User: My target is a peptidase from Flavobacteriaceae, and the site is a patch of beta strands with flanking loops. The binder is a helical minibinder of 75 residues.

Target: MRNLIFILLITPLFLIGQAKNSNNYQDDLLNNTGLELRINYKTENKGTPYLYDEWKEGYLVINDSVISPQKKIQIDLEKGELIVGIGEGRGTIIDDKAITGFAITKDNSINKHLYARLEPMQFEDSDRTSHFYEVVSNFQKSDYLIKEEQKYLYDPNKSRGYQTENSFPMEWKKRTYYYIKNSSDKYVKTKLNKKAILKVLADKSREMKSYVGSRKINFKKEEDVVKVLVYYHSL

Starting binder: GEEEVVKKVVEVIREVKDIGKALEKVKELVKNVEDPEEVLKRAFEILKDRAEEYDAETLKDIEFLVFILRRFFGL

This is the structural model for those sequences.
């Protein structure tokens, strides 16, 4: 898989011609993909299943080689669906495997987020199909820590038993799951705390305990965990 | 030679304003070099070593562009 993508990146003369065709393909892809839908942010439930309360500016990543023109992007976190805006509150659901990632930017471009499509074979213990994960990065190596956000509908009345007089609306709740890359280049589910992370990295426990002991690592900060992982993978 | 390409890549990334345009420029700069991965690795190291020269917003743009380039080139 990586070699095929790498080969396409190495031959720029073909990419120049293919880039023109890729731009036309990008336009055709978006015009011919998925179901159209209208997003309605106001329902009887509290919150929404979407990552954002509005469309966000971003880019599509195509075959890990080309970035689209700027698009309006939303993510349905219940269904795990990437949605590209087509105007007037409408969008199209992106189901094409050629879309290998996407990026979310803010108006001022400070807090950018990159998502990558990953396959179950890249995980030690995943039953899931192909899915998008946010990649937490720094300058050195950027795919050691990934996360996935999911939303589910929570029923506050369920825990109250038989009481019905003052029922509360259902609420969309968000969960965040983290994964880190082990020595076999596979993602392992973890939590942002010292014990959980060092358990995954146990094959180099002495070196890791020494590194962490000589530094002020806050394992609840994603950027600090990336530093730990960069060190781990340098051993 | 490749040292001149490394310098040009650093300059394009450091001065990024349009992510898409910067990506295309870097791809063009490295298309004919013998080892594009080595050129990019060298450029990224220079950008990292000079990180304190940039304000926070510029640093985030640089880090994001470096991340995308790593992904595109399998770095």
């Amino acid at each position: 898989m990586r070699n095929l993508i790498f080969i396409l990146l190495i031959t720029p003369l073909f990419l120049i011609g293919q880039a023109k065709n890729s731009n036309n393909y990008q336009d055709d892809l978006l015009n011919n993909t998925g179901l159209e839908l209208r997003i309605n942010y106001k329902t009887e439930n509290k919150g929404t299943p979407y990552l954002y309360d509005e469309w966000k500016e971003g880019y599509l990543v195509i075959n890990d080689s080309v970035i689209s023109p700027q698009k309006k992007i939303q993510i349905d976190l219940e269904k795990g669906e990437l949605i590209v805006g087509i105007g007037e509150g409408r969008g199209t659901i992106i189901d094409d495997k050629a879309i290998t990632g996407f990026a979310i930017t803010k108006d001022n471009s400070i807090n950018k987020h990159l998502y990558a499509r990953l396959e179950p074979m890249q995980f030690e213990d995943s039953d899931r199909t192909s899915h998008f994960y946010e990649v937490v990065s720094n300058f050195q190596k950027s795919d050691y820590l990934i996360k996935e956000e999911q939303k589910y509908l929570y029923d506050p009345n369920k825990s109250r038993g038989y009481q019905t007089e003052n029922s509360f609306p259902m609420e969309w709740k968000k969960r965040t799951y983290y994964y880190i890359k082990n020595s076999s280049d596979k993602y392992v589910k973890t939590k942002l705390n010292k014990k959980a992370i060092l358990k995954v990295l146990a094959d180099k426990s002495r070196e890791m305990k020494s590194y962490v002991g000589s530094r002020k690592i806050n394992f609840k900060k994603e950027e600090d965990v990336v530093k730990v992982l960069v060190y781990y993978h340098s051993l | 030679g490749e040292e001149e390409v490394v310098k040009k890549v650093v300059e394009v990334i450091r001065e990024v304003k349009d992510i898409g345009k910067a990506l295309e420029k870097v791809k063009e700069l490295v298309k004919n070099v013998e080892d594009p991965e080595e050129v990019l690795k060298r450029a990224f190291e220079i950008l990292k070593d000079r990180a304190e020269e940039y304000d926070a917003e510029t640093l985030k743009d640089i880090e994001f562009l470096v991340f995308i380039l790593r992904r595109f080139f399998g770095l």

How do they meet?

Expert: All structures and binding effects here are model predictions, not experimental findings. The binder's helix 4 supplies most of the interface, laying F64, F67 and F72 against largely nonpolar strand residues. Several binder side chains gather around the target's loop residue F139, while binder D61 and R71 form salt bridges with target K112 and D64, respectively.

User: What does L59→Y/F64→Y do?

Expert: This variant scores far below the start. Originally, these helix 4 residues touch separate patches: L59 meets target F139, and F64 meets target A103, K112 and L114. The variant has no reliable placement. Burying new hydroxyl groups may be costly, but neither mutation is tested alone.

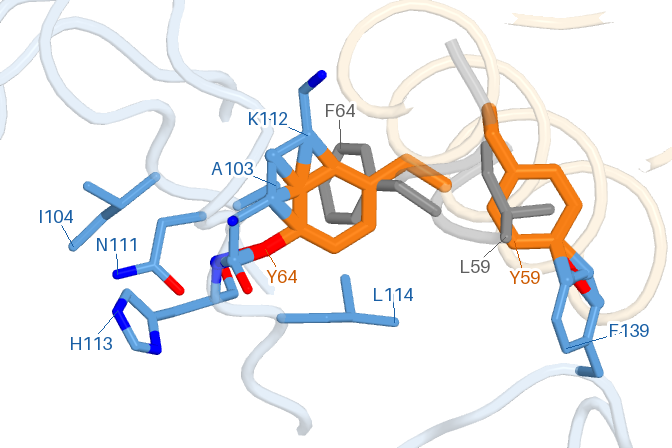
L59→Y/F64→Y near target A103, K112, L114 and F139, with old side chains gray, new ones orange and target residues blue. Each close-up shows one of several predicted models, with close polar atoms joined by dashes; a bond that most other predictions lack is treated as absent in the text.

User: And E37→D/F72→L?

Expert: Predicted binding is greatly reduced. Binder E37, in helix 3, has no lasting target contact, whereas F72 rests against target V61, D64, S65 and V66. Leucine might fit that patch poorly, but the pose is uncertain and E37→D could also contribute.

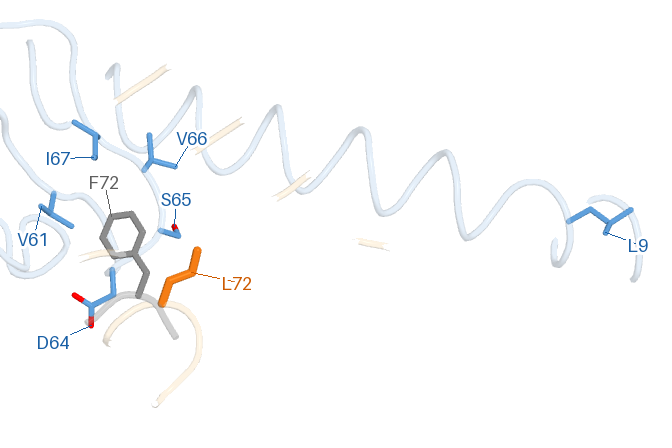
F72→L beside target V61, D64, S65 and V66.

User: How about R70→Y/L75→W?

Expert: It ranks worse than the start. On helix 4, R70's hydrogen bond to the target's F139 backbone gives way to tyrosine lying against target K141. The binder's terminal L75 only grazes K141, and tryptophan finds no steady partner. The binder also shifts, so the added rings may not repay the disturbed contacts.

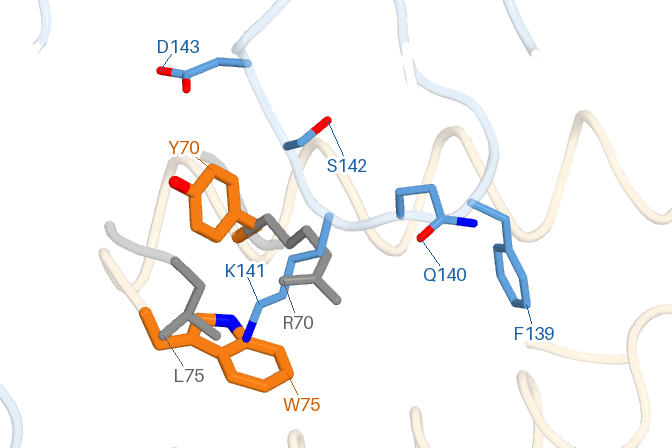
R70→Y/L75→W near target F139 and K141.

User: What happens with K48→W?

Expert: It underperforms the start in silico. This helix 3 position still touches target F139, but the binder moves, and its V66 and R70 lose their contacts with that residue. Despite new contacts with target Y59 and I67, the bulky indole seems hard to accommodate beside the loop.

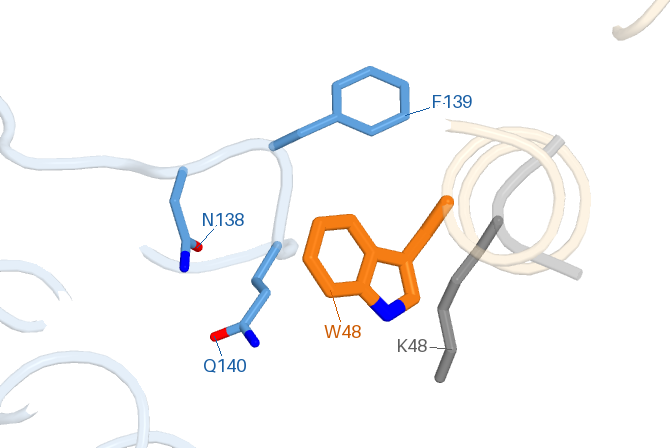
K48→W beside target N138, F139 and Q140.

User: And P36→D/E37→D?

Expert: This ranks far worse, so the start remains the best design so far. Neither original residue holds the target steadily, and the variant cannot be placed with confidence, so contacts do not explain the result. Adjacent aspartates might unsettle the binder's helix 3.

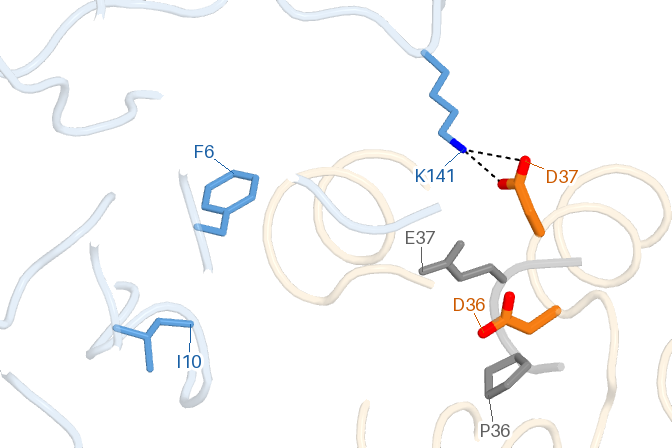
P36→D/E37→D with target F6, I10 and K141.

User: What about K31→Y/F72→I?

Expert: It is predicted to bind more weakly than the start. K31, in helix 2, has no stable target partner, while isoleucine removes the ring that covers target V61 and D64 through V66. Its beta branching may suit helix 4 poorly, but without a dependable pose the cause stays open.

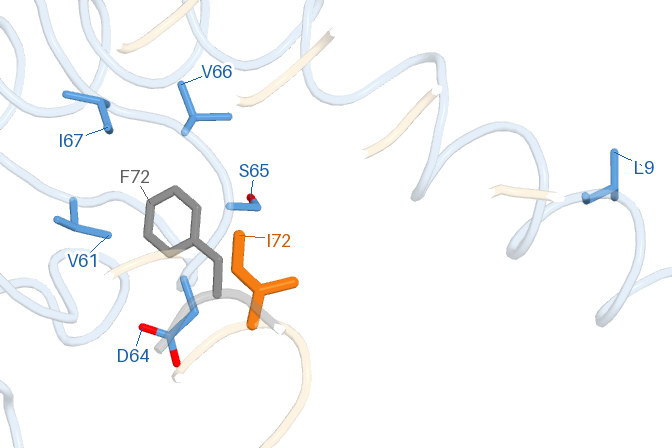
F72→I near target V61, D64, S65 and V66.

User: How does K48→R/E63→P fare?

Expert: It scores far below the start. Both original residues touch target F139, and the variant's placement is unresolved. Proline lacks the backbone hydrogen needed for helical hydrogen bonding, so it plausibly distorts the middle of helix 4, though this pair does not isolate it.

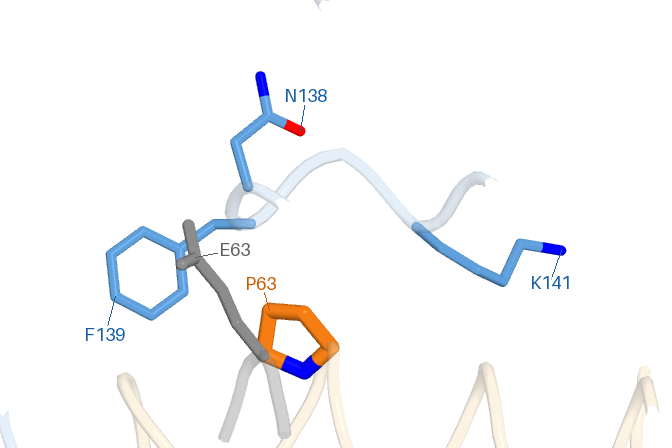
E63→P beside target N138, F139 and K141.

User: And I19→P/F72→R?

Expert: Predicted binding is greatly improved, and both mutations carry forward into the best design so far. In helix 2, P19 keeps isoleucine's contact with target Y59 and adds I67. R72 trades aromatic packing for a hydrogen bond to target S65, which may suit this polar edge of the site. Binder F64 also gains target Y59 and V61, and binder L23 gains target V66, although binder V66 leaves target F139. Either mutation could drive the gain.

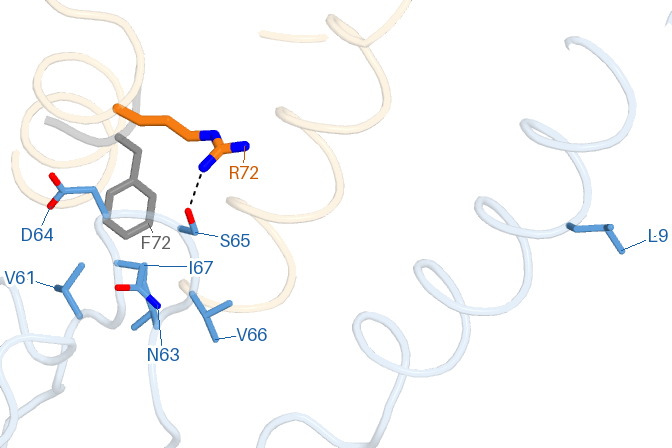
F72→R beside target D64, S65 and V66.

User: What does I62→A/F64→M do?

Expert: It ranks worse than the best design so far. On helix 4, A62 still touches target F139. M64 retains target Y59, A103, K112 and L114 but loses V61 and I67. A flexible methionine probably fills this broad hydrophobic patch less well than a ring, though the smaller alanine may cost something too.

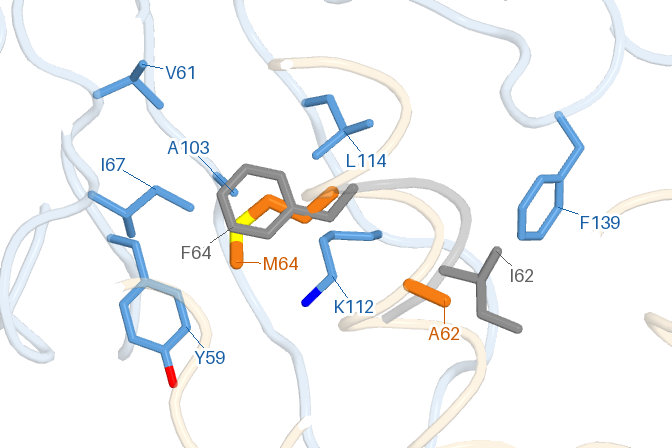
I62→A/F64→M with target Y59, V61, I67, L114 and F139.

User: How about E24→Q/K60→A?

Expert: This variant is predicted to bind more tightly and becomes the best design so far. In helix 2, E24 only brushes target S65 and V66, whereas Q24 hydrogen bonds to the S65 backbone. Binder K27 gains a hydrogen bond to S65 as well. On helix 4, position 60 stays at the fringe of target I110 and K112. Glutamine's ability to donate a hydrogen bond may help, as may removing a positive charge near K112.

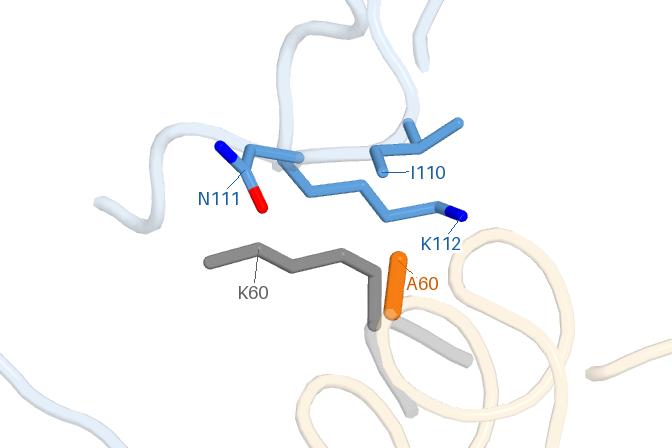
K60→A near target I110, N111 and K112.

User: And F64→R/I68→V?

Expert: Predicted binding is sharply reduced. On helix 4, F64 sits among target Y59, V61, I67, A103, K112 and L114, with I68 alongside on target V61, D64 and I67. No trustworthy pose emerges for the variant. Placing a charge in that mostly hydrophobic patch is the likelier problem.

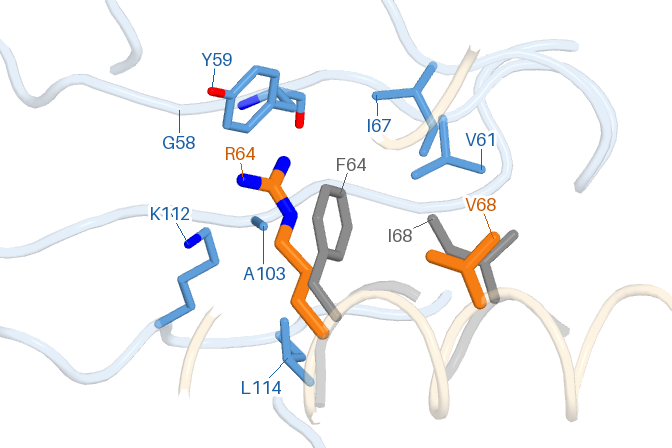
F64→R/I68→V laid onto the earlier design's pose, with target Y59, V61, I67 and L114.

User: What about L23→F/E63→K?

Expert: It scores below the best design so far. In helix 2, F23 keeps target S65 and I67 but loses leucine's contact with V66. K63 touches target F139, as glutamate does. Hydrogen bonds from binder K27 to target S65 and from binder R71 to the target's T100 backbone disappear, despite gains elsewhere. Either the larger ring or the reversed charge may be responsible.

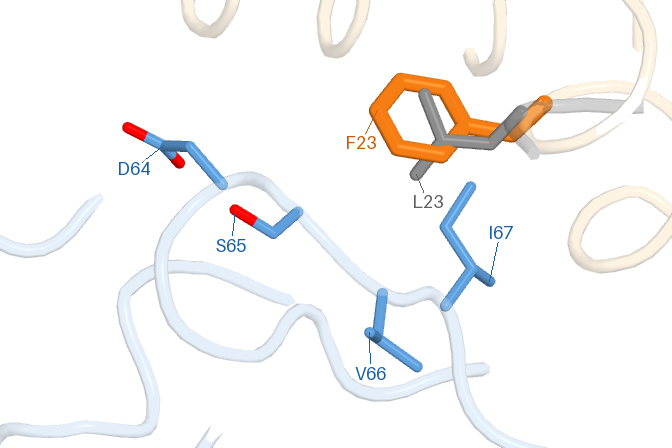
L23→F beside target S65, V66 and I67.

User: What does I68→V do alone?

Expert: It outperforms the best design so far in silico and is kept. Valine preserves the contacts with target V61 and I67 while dropping the one with D64, perhaps easing crowding beside that charged residue. This also points to F64→R as the damaging half of the earlier pair.

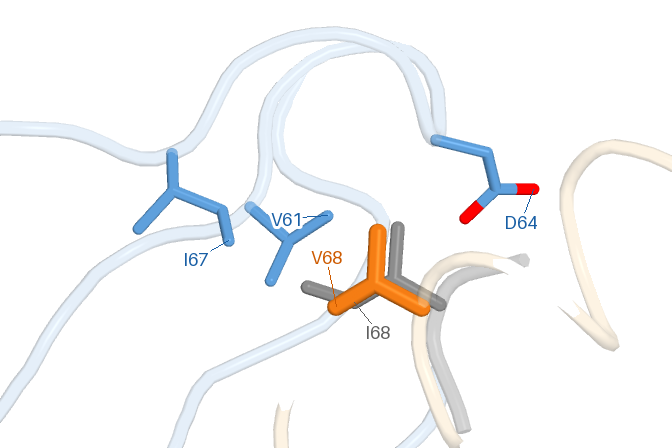
I68→V with target V61, D64 and I67.

User: And E57→A?

Expert: Predicted binding is essentially unchanged, and the mutation is not kept. In the best design so far, this helix 4 glutamate has no persistent target contact, and alanine only skims target S109. Little seems to depend on this side chain.

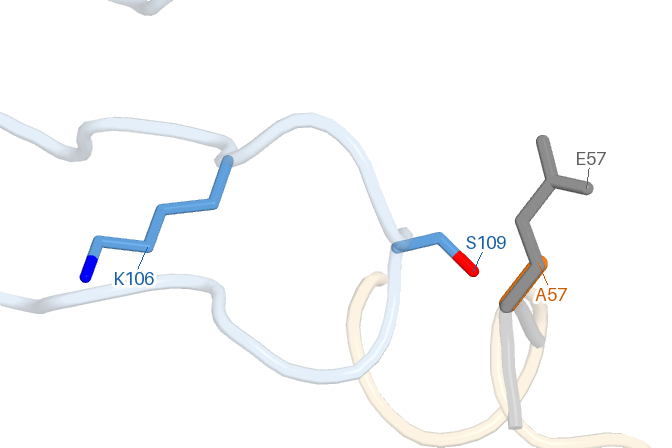
E57→A near target K106 and S109.

User: How does K48→R/A51→V fare?

Expert: It ranks about level with the best design so far, which stays in place. In helix 3, arginine lies against target F139 as lysine does, and position 51 hardly reaches F139 either way. A long, flexible side chain appears acceptable at binder position 48, unlike tryptophan. That strengthens the suspicion against E63→P in its earlier pairing.

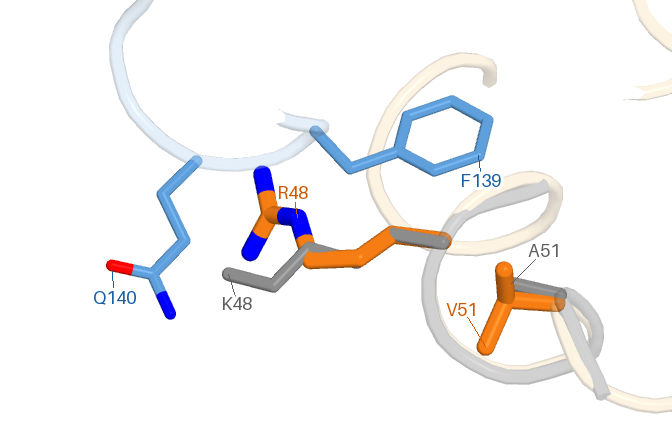
K48→R/A51→V beside target F139 and Q140.

User: What about E63→K/L75→Y?

Expert: It is predicted to bind more weakly than the best design so far. Binder position 63 still meets target F139, the terminal residue still just grazes target K141, and binder R70 gains a contact with K141. These contacts do not explain the drop. Both variants containing E63→K rank worse, perhaps because lysine is unfavorable near the target's positive K141, but neither isolates it.

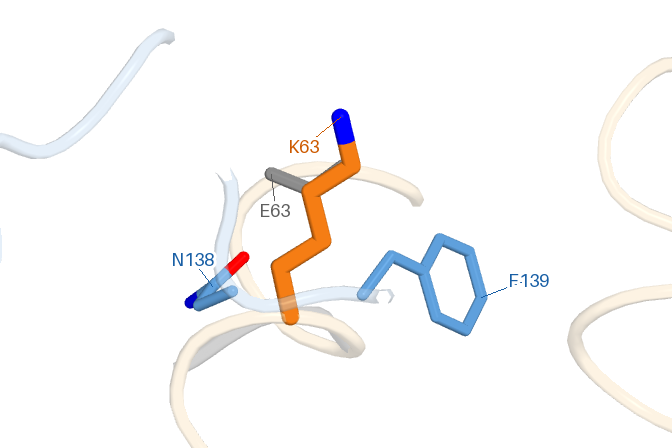
E63→K near target N138 and F139, with the old binder laid onto the new pose.

User: And F67→R?

Expert: It scores far below the best design so far. F67, on helix 4, nestles against target L114, A116 and V135, while arginine retains only L114. Binder R71 also loses its contact with target A116 and its hydrogen bond to the T100 backbone. This nonpolar patch apparently offers a charged side chain little compensation for leaving water.

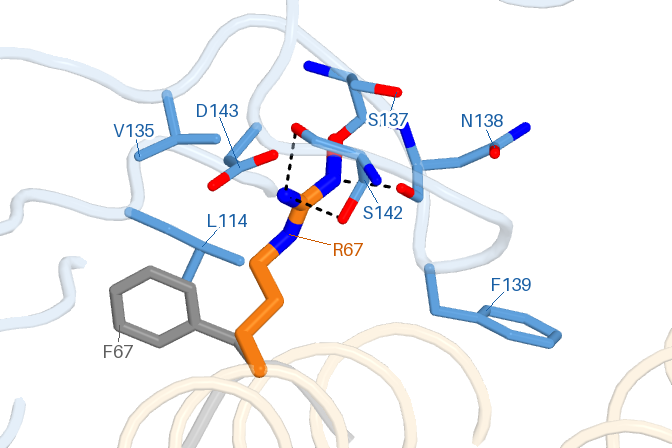
F67→R with target L114, V135 and F139.

User: Which design comes out best overall?

Expert: The design carrying I19→P/E24→Q/K60→A/I68→V/F72→R, which ranks far better than the start.

Its sequence: GEEEVVKKVVEVIREVKDPGKALQKVKELVKNVEDPEEVLKRAFEILKDRAEEYDAETLADIEFLVFVLRRRFGL

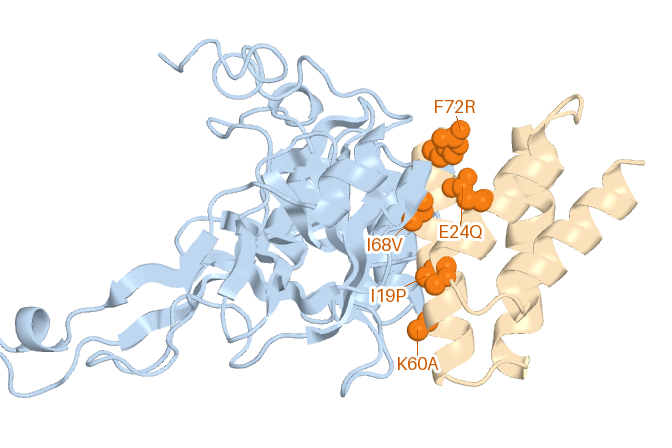
The whole final complex, with the target pale blue, the binder pale orange and side chains that differ from the start as orange spheres.

User: What does this target want from a binder?

Expert: The predictions favor a hydrophobic center on helix 4. Binder F64 spans the target patch around Y59, V61 and A103, binder F67 covers target L114, A116 and V135, and a compact valine at 68 meets target V61 and I67. From helix 2, P19 and L23 extend this surface. Binder L47, K48, L59, I62, E63 and V66 surround target F139 in the final model, with lysine or arginine tolerated at 48.

Around that center, they favor polar partners. Binder Q24, K27 and R72 hydrogen bond to target S65, binder D61 pairs with target K112, and binder R71 reaches target D64 and the backbones of T100 and R117. Support for P19 with R72, and for Q24 with A60, applies only to each pair.

The predictions argue against arginine in place of either central phenylalanine and against tryptophan at binder position 48. Less certainly, because the mutations come in pairs, they also disfavor tyrosine or methionine at 64, proline or lysine at 63, leucine or isoleucine at 72, and aspartates at 36 and 37.